# Fitting a nanobody to malonate decarboxylase acyl carrier protein

Picture a histidine on a beta strand, with an aspartate just before it and two leucines nearby. It lay within our site on malonate decarboxylase acyl carrier protein, and the binder was a nanobody. Every structure and every effect on binding here was a computed prediction, never a measurement.

The target: METLRYRFDGRNGARTGLDHALVGVVASGNLEVLVERVPLGGAMEIEIVTAARGFGEIWQAVLDDFAARHSLQDVRISINDVGATPAVVSLRLEQAIDVLQGADA

The starting nanobody: QVQLVESGGGLVQAGGTLKLSCAASGSISSFRSLAWYRQAPGKQRELVASIRYNGETGYADSVKGRFTISKDNAENTLYLRMNSLKPEDTAVYYCKALRLAYGRLTPYWGQGTQVTVSS

Predicted structure:
Amino acid sequence: METLRYRFDGRNGARTGLDHALVGVVASGNLEVLVERVPLGGAMEIEIVTAARGFGEIWQAVLDDFAARHSLQDVRISINDVGATPAVVSLRLEQAIDVLQGADA
Amino acid sequence: QVQLVESGGGLVQAGGTLKLSCAASGSISSFRSLAWYRQAPGKQRELVASIRYNGETGYADSVKGRFTISKDNAENTLYLRMNSLKPEDTAVYYCKALRLAYGRLTPYWGQGTQVTVSS
Repeated sequence: METLRYRFDGRNGARTGLDHALVGVVASGNLEVLVERVPLGGAMEIEIVTAARGFGEIWQAVLDDFAARHSLQDVRISINDVGATPAVVSLRLEQAIDVLQGADA
Repeated sequence: QVQLVESGGGLVQAGGTLKLSCAASGSISSFRSLAWYRQAPGKQRELVASIRYNGETGYADSVKGRFTISKDNAENTLYLRMNSLKPEDTAVYYCKALRLAYGRLTPYWGQGTQVTVSS
């Protein structure tokens, strides 16, 4: 079990939408994603609890791509991962953003 | 079912101090996070302060240094101590608790307590 934390400063996205979102499941090859509004001075924080060790560089790459495409601010994304592939991680992150911003869940 | 009841609001002069309480009908130690929100007339509800299960706190820039969030698990109560109050702090203050259990996310909200700061 490994815990990783990432922080992206200087975000300027709108603070509209819901106060929280939950997508995904804690199951093999999948992940659960919780998004919470949190006062972070315009930052996005991502916290990952993962069953797989040593994948920090892969997580960094996936999250850098996500952050480049979305300018969320004052959110904490909490990920509980059980061996998801990068494609599944990206899918769940996009689903979480859709739910948070009021799209149909 | 958890009920949240806010108290401690009222009318206070600018520069004054108030302490809000949010009493829970059940244990608060199991919640993922607890927070205070406020809503002034004609404005959107805004997040004021939050405290996580692990004790980490966060504050909106407009209140940082003046407000302190805390909780007492033994008393099942969330607090907001407000110092150096300003007229722009006038709002209804709401307590929120968020529970995450068994893949289900459940928010609980209080009914609110009015804080009015006169100049």

Numbering ran sequentially along each chain, without an antibody scheme. Mutations were always in the binder, and each mutant was compared with the parent, the best design up to that point.

## 1. S33->Q

We began in CDR1, where S33 hydrogen-bonded to target E36. The S33->Q mutant's affinity was estimated to be lower than the parent's. Glutamine bonded to the backbone of target R37 instead. Binder R52 gained a salt bridge to target E36, but binder R32 lost its bridge to target E47, and binder L98 came off E36. The longer side chain probably unsettled this polar cluster.

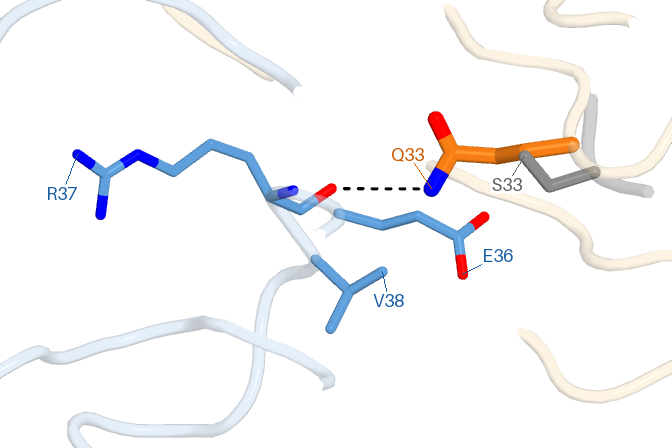
S33->Q beside target E36, R37 and V38, with the old side chain gray, the new one orange and target residues blue. Dashes in these pictures mark polar contacts in a single prediction; only those that persist from model to model count as bonds in the text.

## 2. R32->G

Next door, binder R32 lay against target L34, formed salt bridges with E36 and E47, and hydrogen-bonded to S78. For R32->G, predicted binding worsened sharply. No reliable pose emerged. Glycine could offer neither the arginine's charge nor its greasy stem, so it presumably gave up an anchor.

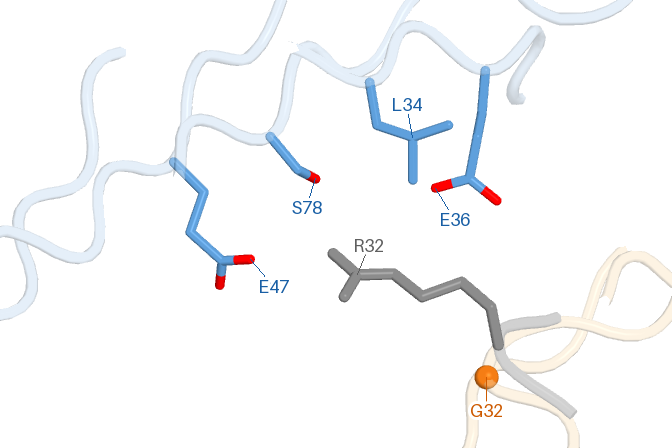
R32->G laid onto the parent's pose, with target L34, E36, E47 and S78.

## 3. S50->N

In CDR2, S50 only grazed target V38 and P39. Compared with the parent, S50->N produced far looser predicted binding. The model could not place the nanobody with confidence. Such light contacts did not explain the loss, though room for a larger side chain may have been scarce.

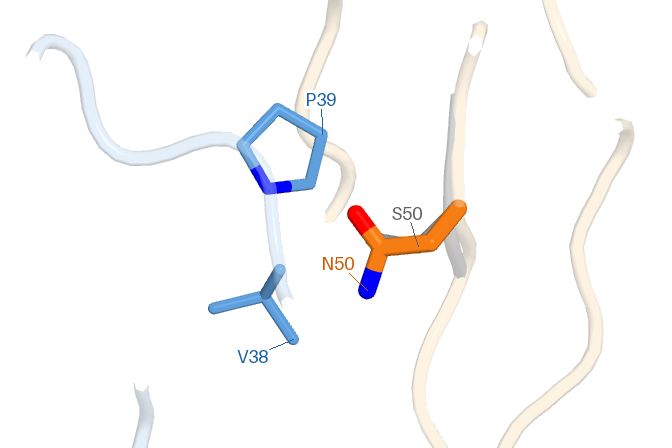
S50->N near target V38 and P39.

## 4. L105->M

Over in CDR3, L105 rested on target H20, L22 and L34. The affinity of L105->M was estimated to be far below the parent's. Its docking was uncertain. Methionine kept the hydrophobic character, so its longer reach was perhaps the difficulty.

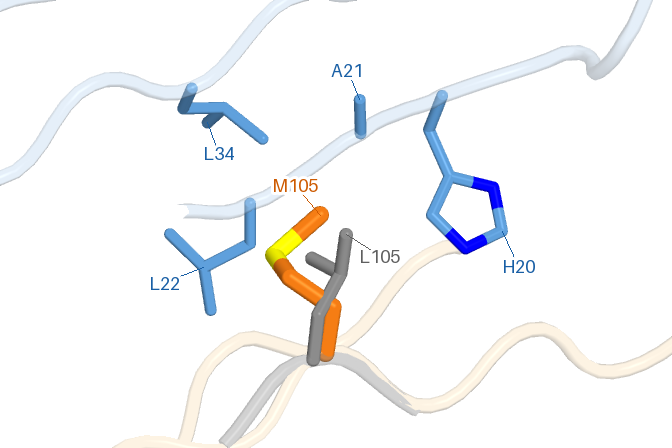
L105->M with target H20, A21, L22 and L34.

## 5. G103->R

In the same loop, G103 brushed target L22 and E32. You might imagine an arginine reaching that glutamate. With G103->R, modelled binding deteriorated badly. There was no dependable pose to inspect, but the loop may have needed glycine's small size or backbone freedom.

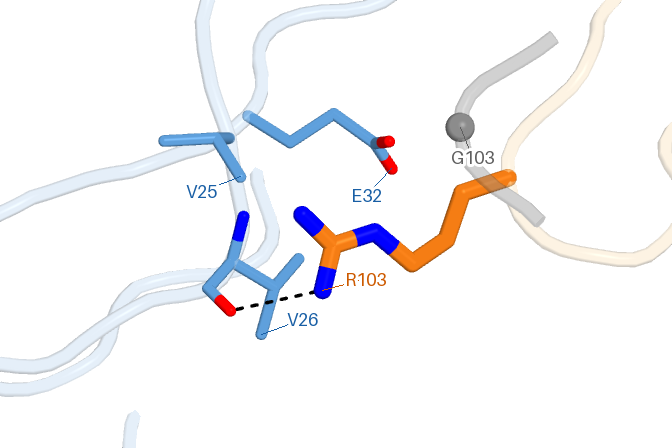
G103->R near target V25, V26 and E32.

## 6. R52->M/L98->S

R52, in CDR2, formed a salt bridge with target E47 and leaned on R76, close to the like charges of both R76 and R5. L98, in CDR3, covered target H20 and E36. Together, R52->M/L98->S produced much looser predicted binding. The complex had no convincing arrangement. A charge and a hydrophobic contact had gone at once, and either could have mattered.

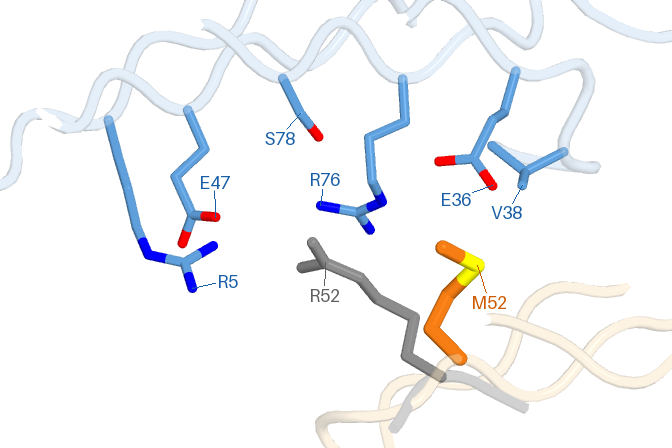
R52->M with target R5, E36, V38, E47, R76 and S78.

## 7. L105->A

Back to binder L105, lying across target H20, L22 and L34. The L105->A mutant's affinity was estimated to be higher than the parent's. Alanine still touched L22, and its backbone hydrogen-bonded to H20, while binder K96 lost its own bond to that histidine. A smaller side chain probably let the main chain settle against the target strand. This mutant became the parent.

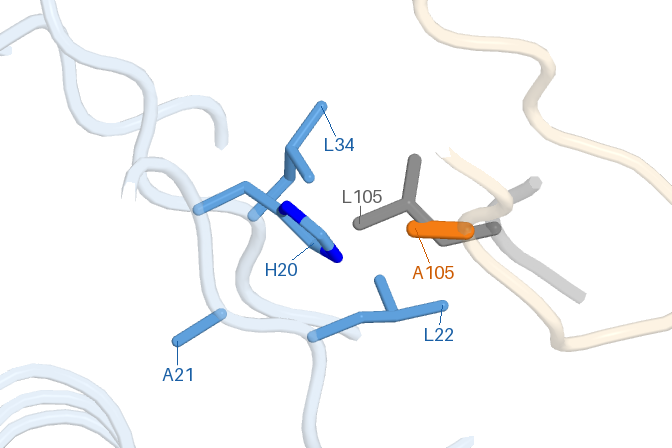
L105->A with target H20, A21, L22 and L34.

## 8. S33->N/E56->D

Binder S33 bonded to target E36, and E56, in CDR2, paired with target R5. Under S33->N/E56->D, predicted binding worsened. Asparagine scarcely reached E36, aspartate found no lasting partner, and binder R52 no longer sat near target R5. Both swaps looked conservative, yet each lost a polar link, suggesting that exact reach mattered. Their separate costs remained unknown.

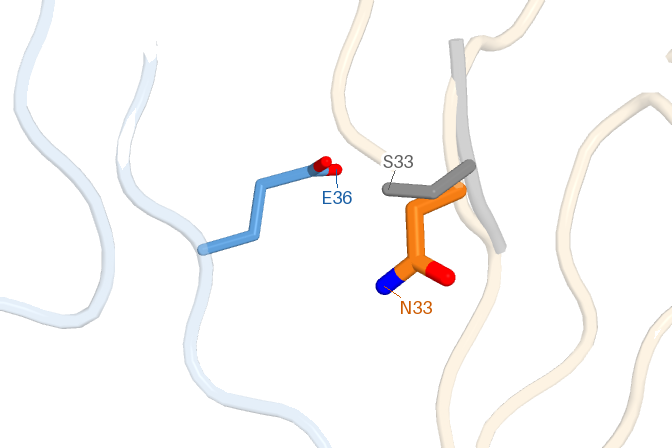
S33->N beside target E36.

## 9. G58->A/L100->V

G58, in CDR2, just skimmed target P39, and L100, in CDR3, sat on target L22. Against the parent, G58->A/L100->V produced tighter computed binding. Alanine now nestled against P39, and valine lay on target L34. Binder E56 gained a salt bridge to target R76, although it also approached the like charge of E45. Snugger hydrophobic packing was a plausible reason, but neither mutation could be credited alone. Both were carried forward.

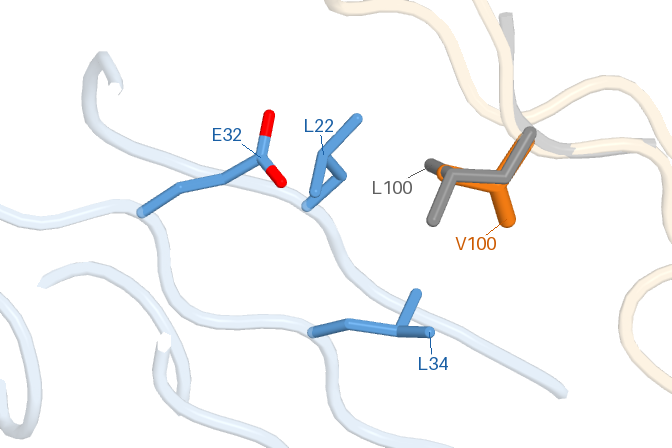
L100->V with target L22, E32 and L34.

## 10. G103->I

Binder G103 had only fleeting contact with target L22 and E32. The affinity of G103->I was estimated to fall below the parent's. Isoleucine merely grazed target L22 and V25, adding bulk with little packing to show for it. Like the arginine before it, it may have hindered a turn that suited glycine.

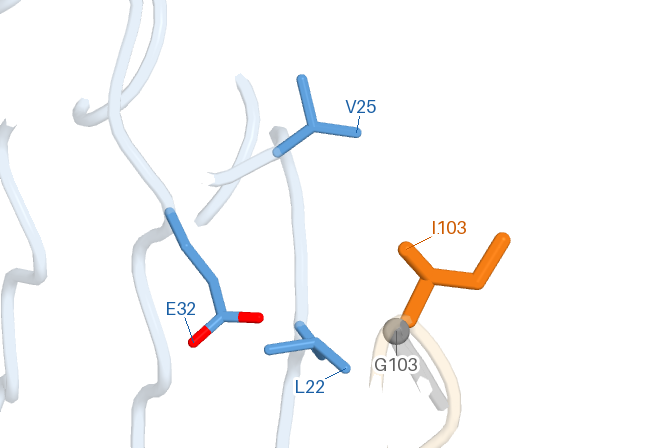
G103->I near target L22, V25 and E32.

## 11. A58->M

Binder A58 sat against target P39. On making A58->M, we saw predicted binding worsen greatly. And yet methionine touched more of the target, spanning V38, P39 and L40. Those contacts did not account for the result, although the extra bulk may have crowded the target's loop.

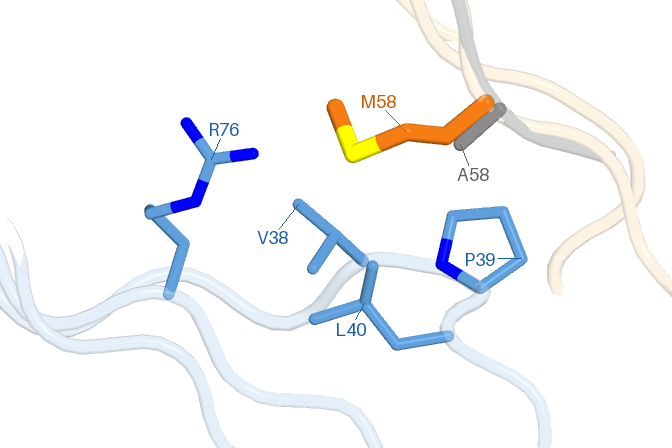
A58->M with target V38, P39, L40 and R76.

## 12. T57->P/P107->E

T57, in CDR2, had no persistent target contact, while P107, in CDR3, lay on target H20. T57->P/P107->E produced predicted binding about equivalent to the parent's. P57 also stayed clear of the target. Glutamate kept the packing on H20 and added a hydrogen bond to it, but brought a negative charge near target D19. Binder E56 also lost its bridge to target R76. Gains and losses may have cancelled, and the parent stayed.

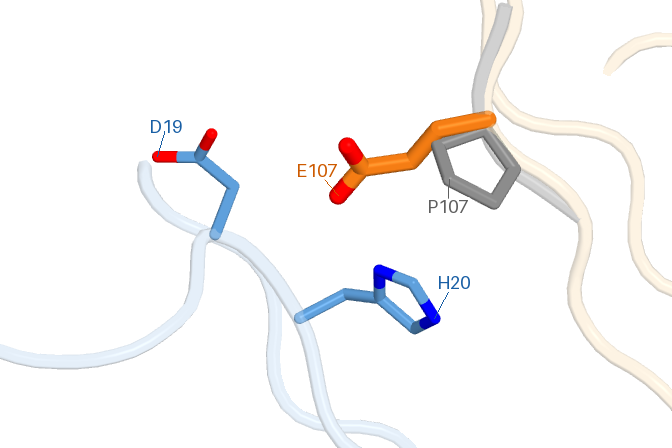
P107->E beside target D19 and H20.

## 13. R52->L/Y59->R

Binder R52 paired with target E47 amid the positive R5 and R76, while Y59, also in CDR2, brushed target P39. The affinity of R52->L/Y59->R was estimated to be lower than the parent's. Leucine settled on target V38, and R59 still only skimmed P39. Binder Y53 picked up a hydrogen bond to target E47, and framework Y37 met target D19. Relief from repulsion apparently did not repay the lost salt bridge, though R59 may have contributed.

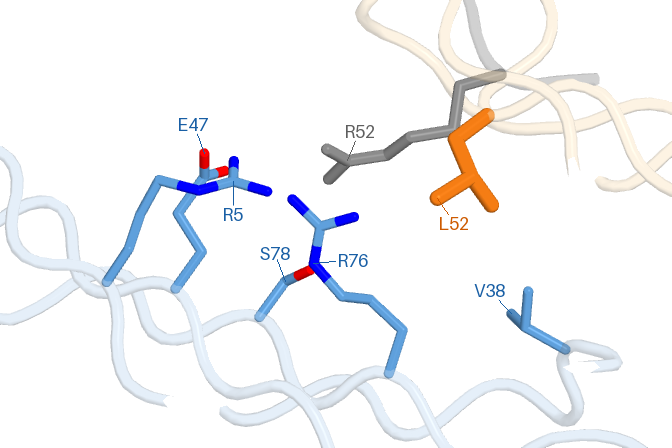
R52->L with target R5, V38, E47, R76 and S78.

## 14. S50->I/A105->S

Binder S50 lightly touched target V38 and P39, and A105 rested on target L22. For S50->I/A105->S, modelled binding worsened steeply. Isoleucine pressed on V38, while serine kept L22 and hydrogen-bonded to target H20. Binder Y53 bonded to target E47, but binder R32 lost its bridge to target E36, and framework L47 came off target R37. Bulk at position 50 may have shifted the interface, although the serine's part could not be separated.

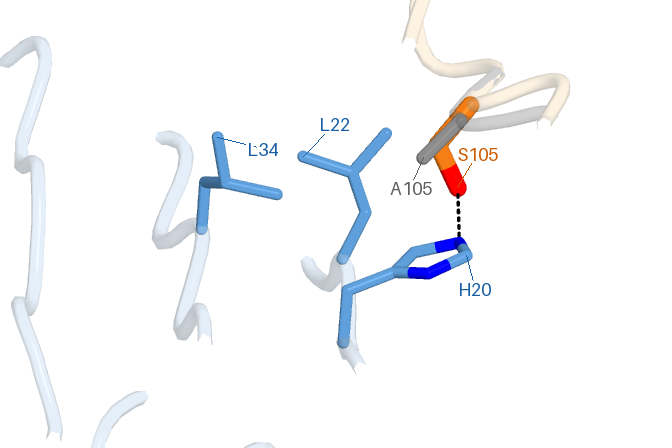
A105->S with target H20, L22 and L34.

## 15. R52->Y

Here binder R52, partner of target E47 and neighbor of R5 and R76, changed alone. Relative to the parent, R52->Y produced far looser predicted binding. Tyrosine lay against target V38 and R76, and again binder Y53 reached target E47 and binder Y37 met target D19. All three replacements at 52 had removed the positive charge, and this one most clearly suggested that packing could not replace the salt bridge.

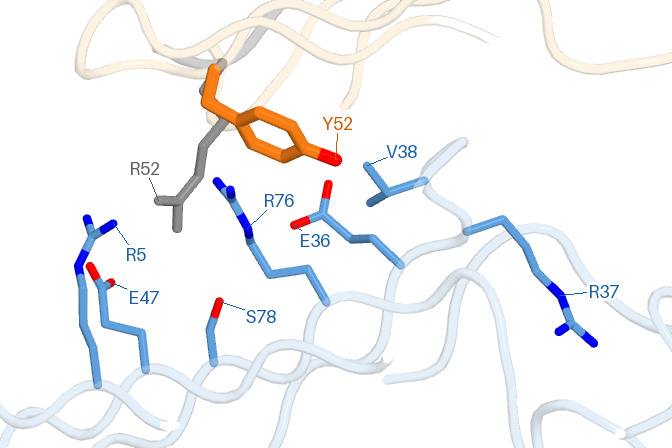
R52->Y with target R5, E36, R37, V38, E47, R76 and S78.

## 16. L98->T

Binder L98 spanned target H20 and E36. The L98->T mutant's affinity was estimated to be far lower than the parent's. Threonine held no stable contact with the target. Like the earlier serine, it was probably too short and polar to cover the histidine ring and the glutamate's stem.

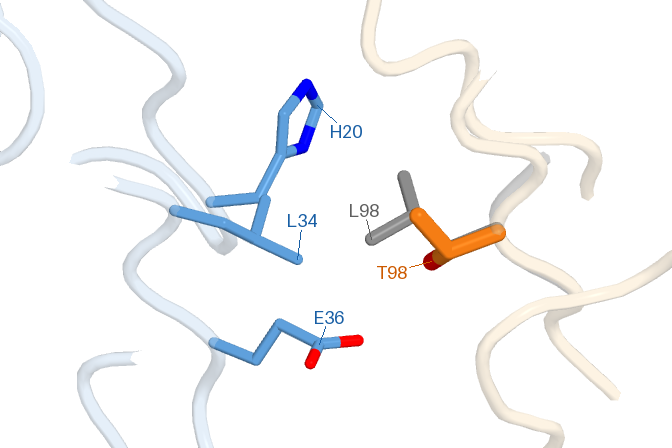
L98->T with target H20, L34 and E36.

## 17. A105->M

Binder A105 offered just a methyl group to target L22. With A105->M, predicted binding fell heavily. Methionine spread over target H20, A21 and L22, binder K96 regained its bond to H20, and binder Y37 touched target D19. Since alanine had outranked both leucine and methionine, a long side chain here probably kept the backbone from its best fit.

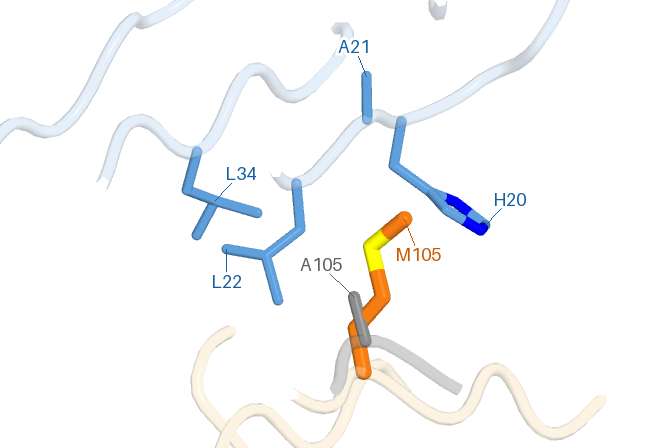
A105->M with target H20, A21, L22 and L34.

## 18. A58->F

We returned to binder A58, tucked against target P39. Beside the parent, A58->F produced much looser computed binding. The ring reached target V38, P39, L40 and R76, while binder R52 lost its packing on R76. As with methionine, broader contact seemed to come at the expense of fit.

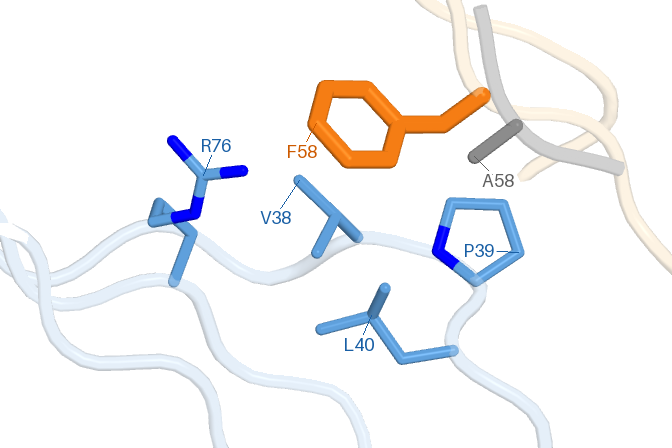
A58->F with target V38, P39, L40 and R76.

## 19. P107->S

Binder P107 lay against target H20, with no means of donating a hydrogen bond. The affinity of P107->S was estimated to be higher than the parent's. Serine hydrogen-bonded to both target D19 and H20. Small and neutral, it could apparently engage the pair without the repulsion that glutamate had brought. The mutation was kept.

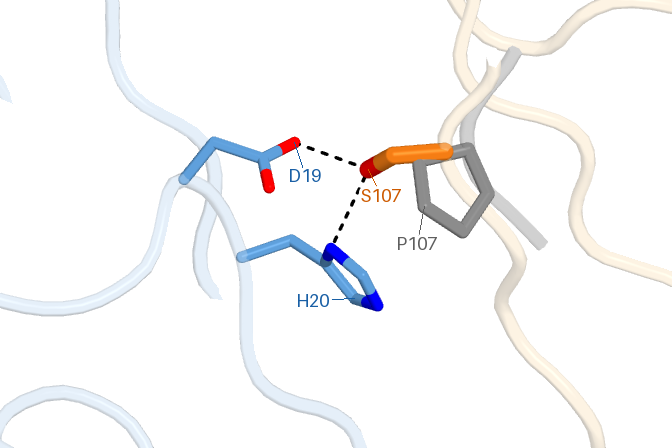
P107->S beside target D19 and H20.

## What this target wanted

That mutant was the best overall. It carried G58->A/L100->V/L105->A/P107->S, had a confidently modelled interface, and was predicted to bind far better than the starting design.

The final nanobody: QVQLVESGGGLVQAGGTLKLSCAASGSISSFRSLAWYRQAPGKQRELVASIRYNGETAYADSVKGRFTISKDNAENTLYLRMNSLKPEDTAVYYCKALRVAYGRATSYWGQGTQVTVSS

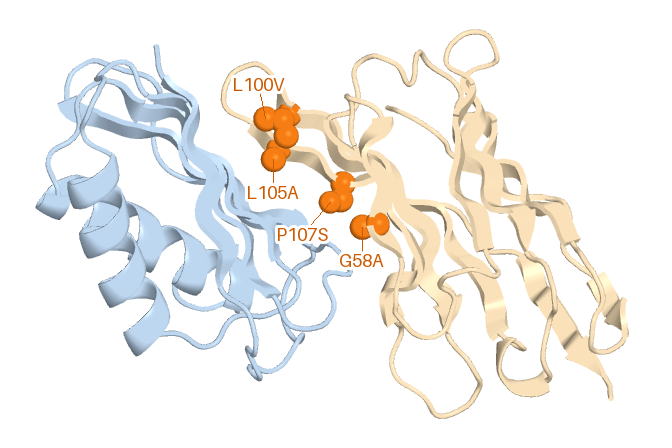
The whole final complex, with the target pale blue, the binder pale orange and side chains that differ from the start as orange spheres.

So what did the predictions favor? Around target E36 and E47, they favored arginines at binder positions 32 and 52, even with target arginines nearby, and a short hydrogen-bonding serine at 33. Around target H20, they favored leucine at 98 for cover, alanine at 105 with its backbone bonded to the histidine, and a small neutral donor at 107 that also reached D19. That aspartate was further held by a salt bridge from binder K96 and packing from framework W109.

Compact hydrophobic groups suited the rest: binder V100 on target L34 and binder A58 on target P39, which were only tested as a pair, with framework L47 lying along target R37 to P39.

The predictions argued against removing either arginine, shortening L98 to a polar residue, and adding bulk at binder positions 33, 50, 58, 103 or 105. On this surface, a side chain that touched more of the target was often predicted to serve less well than a small one that fitted.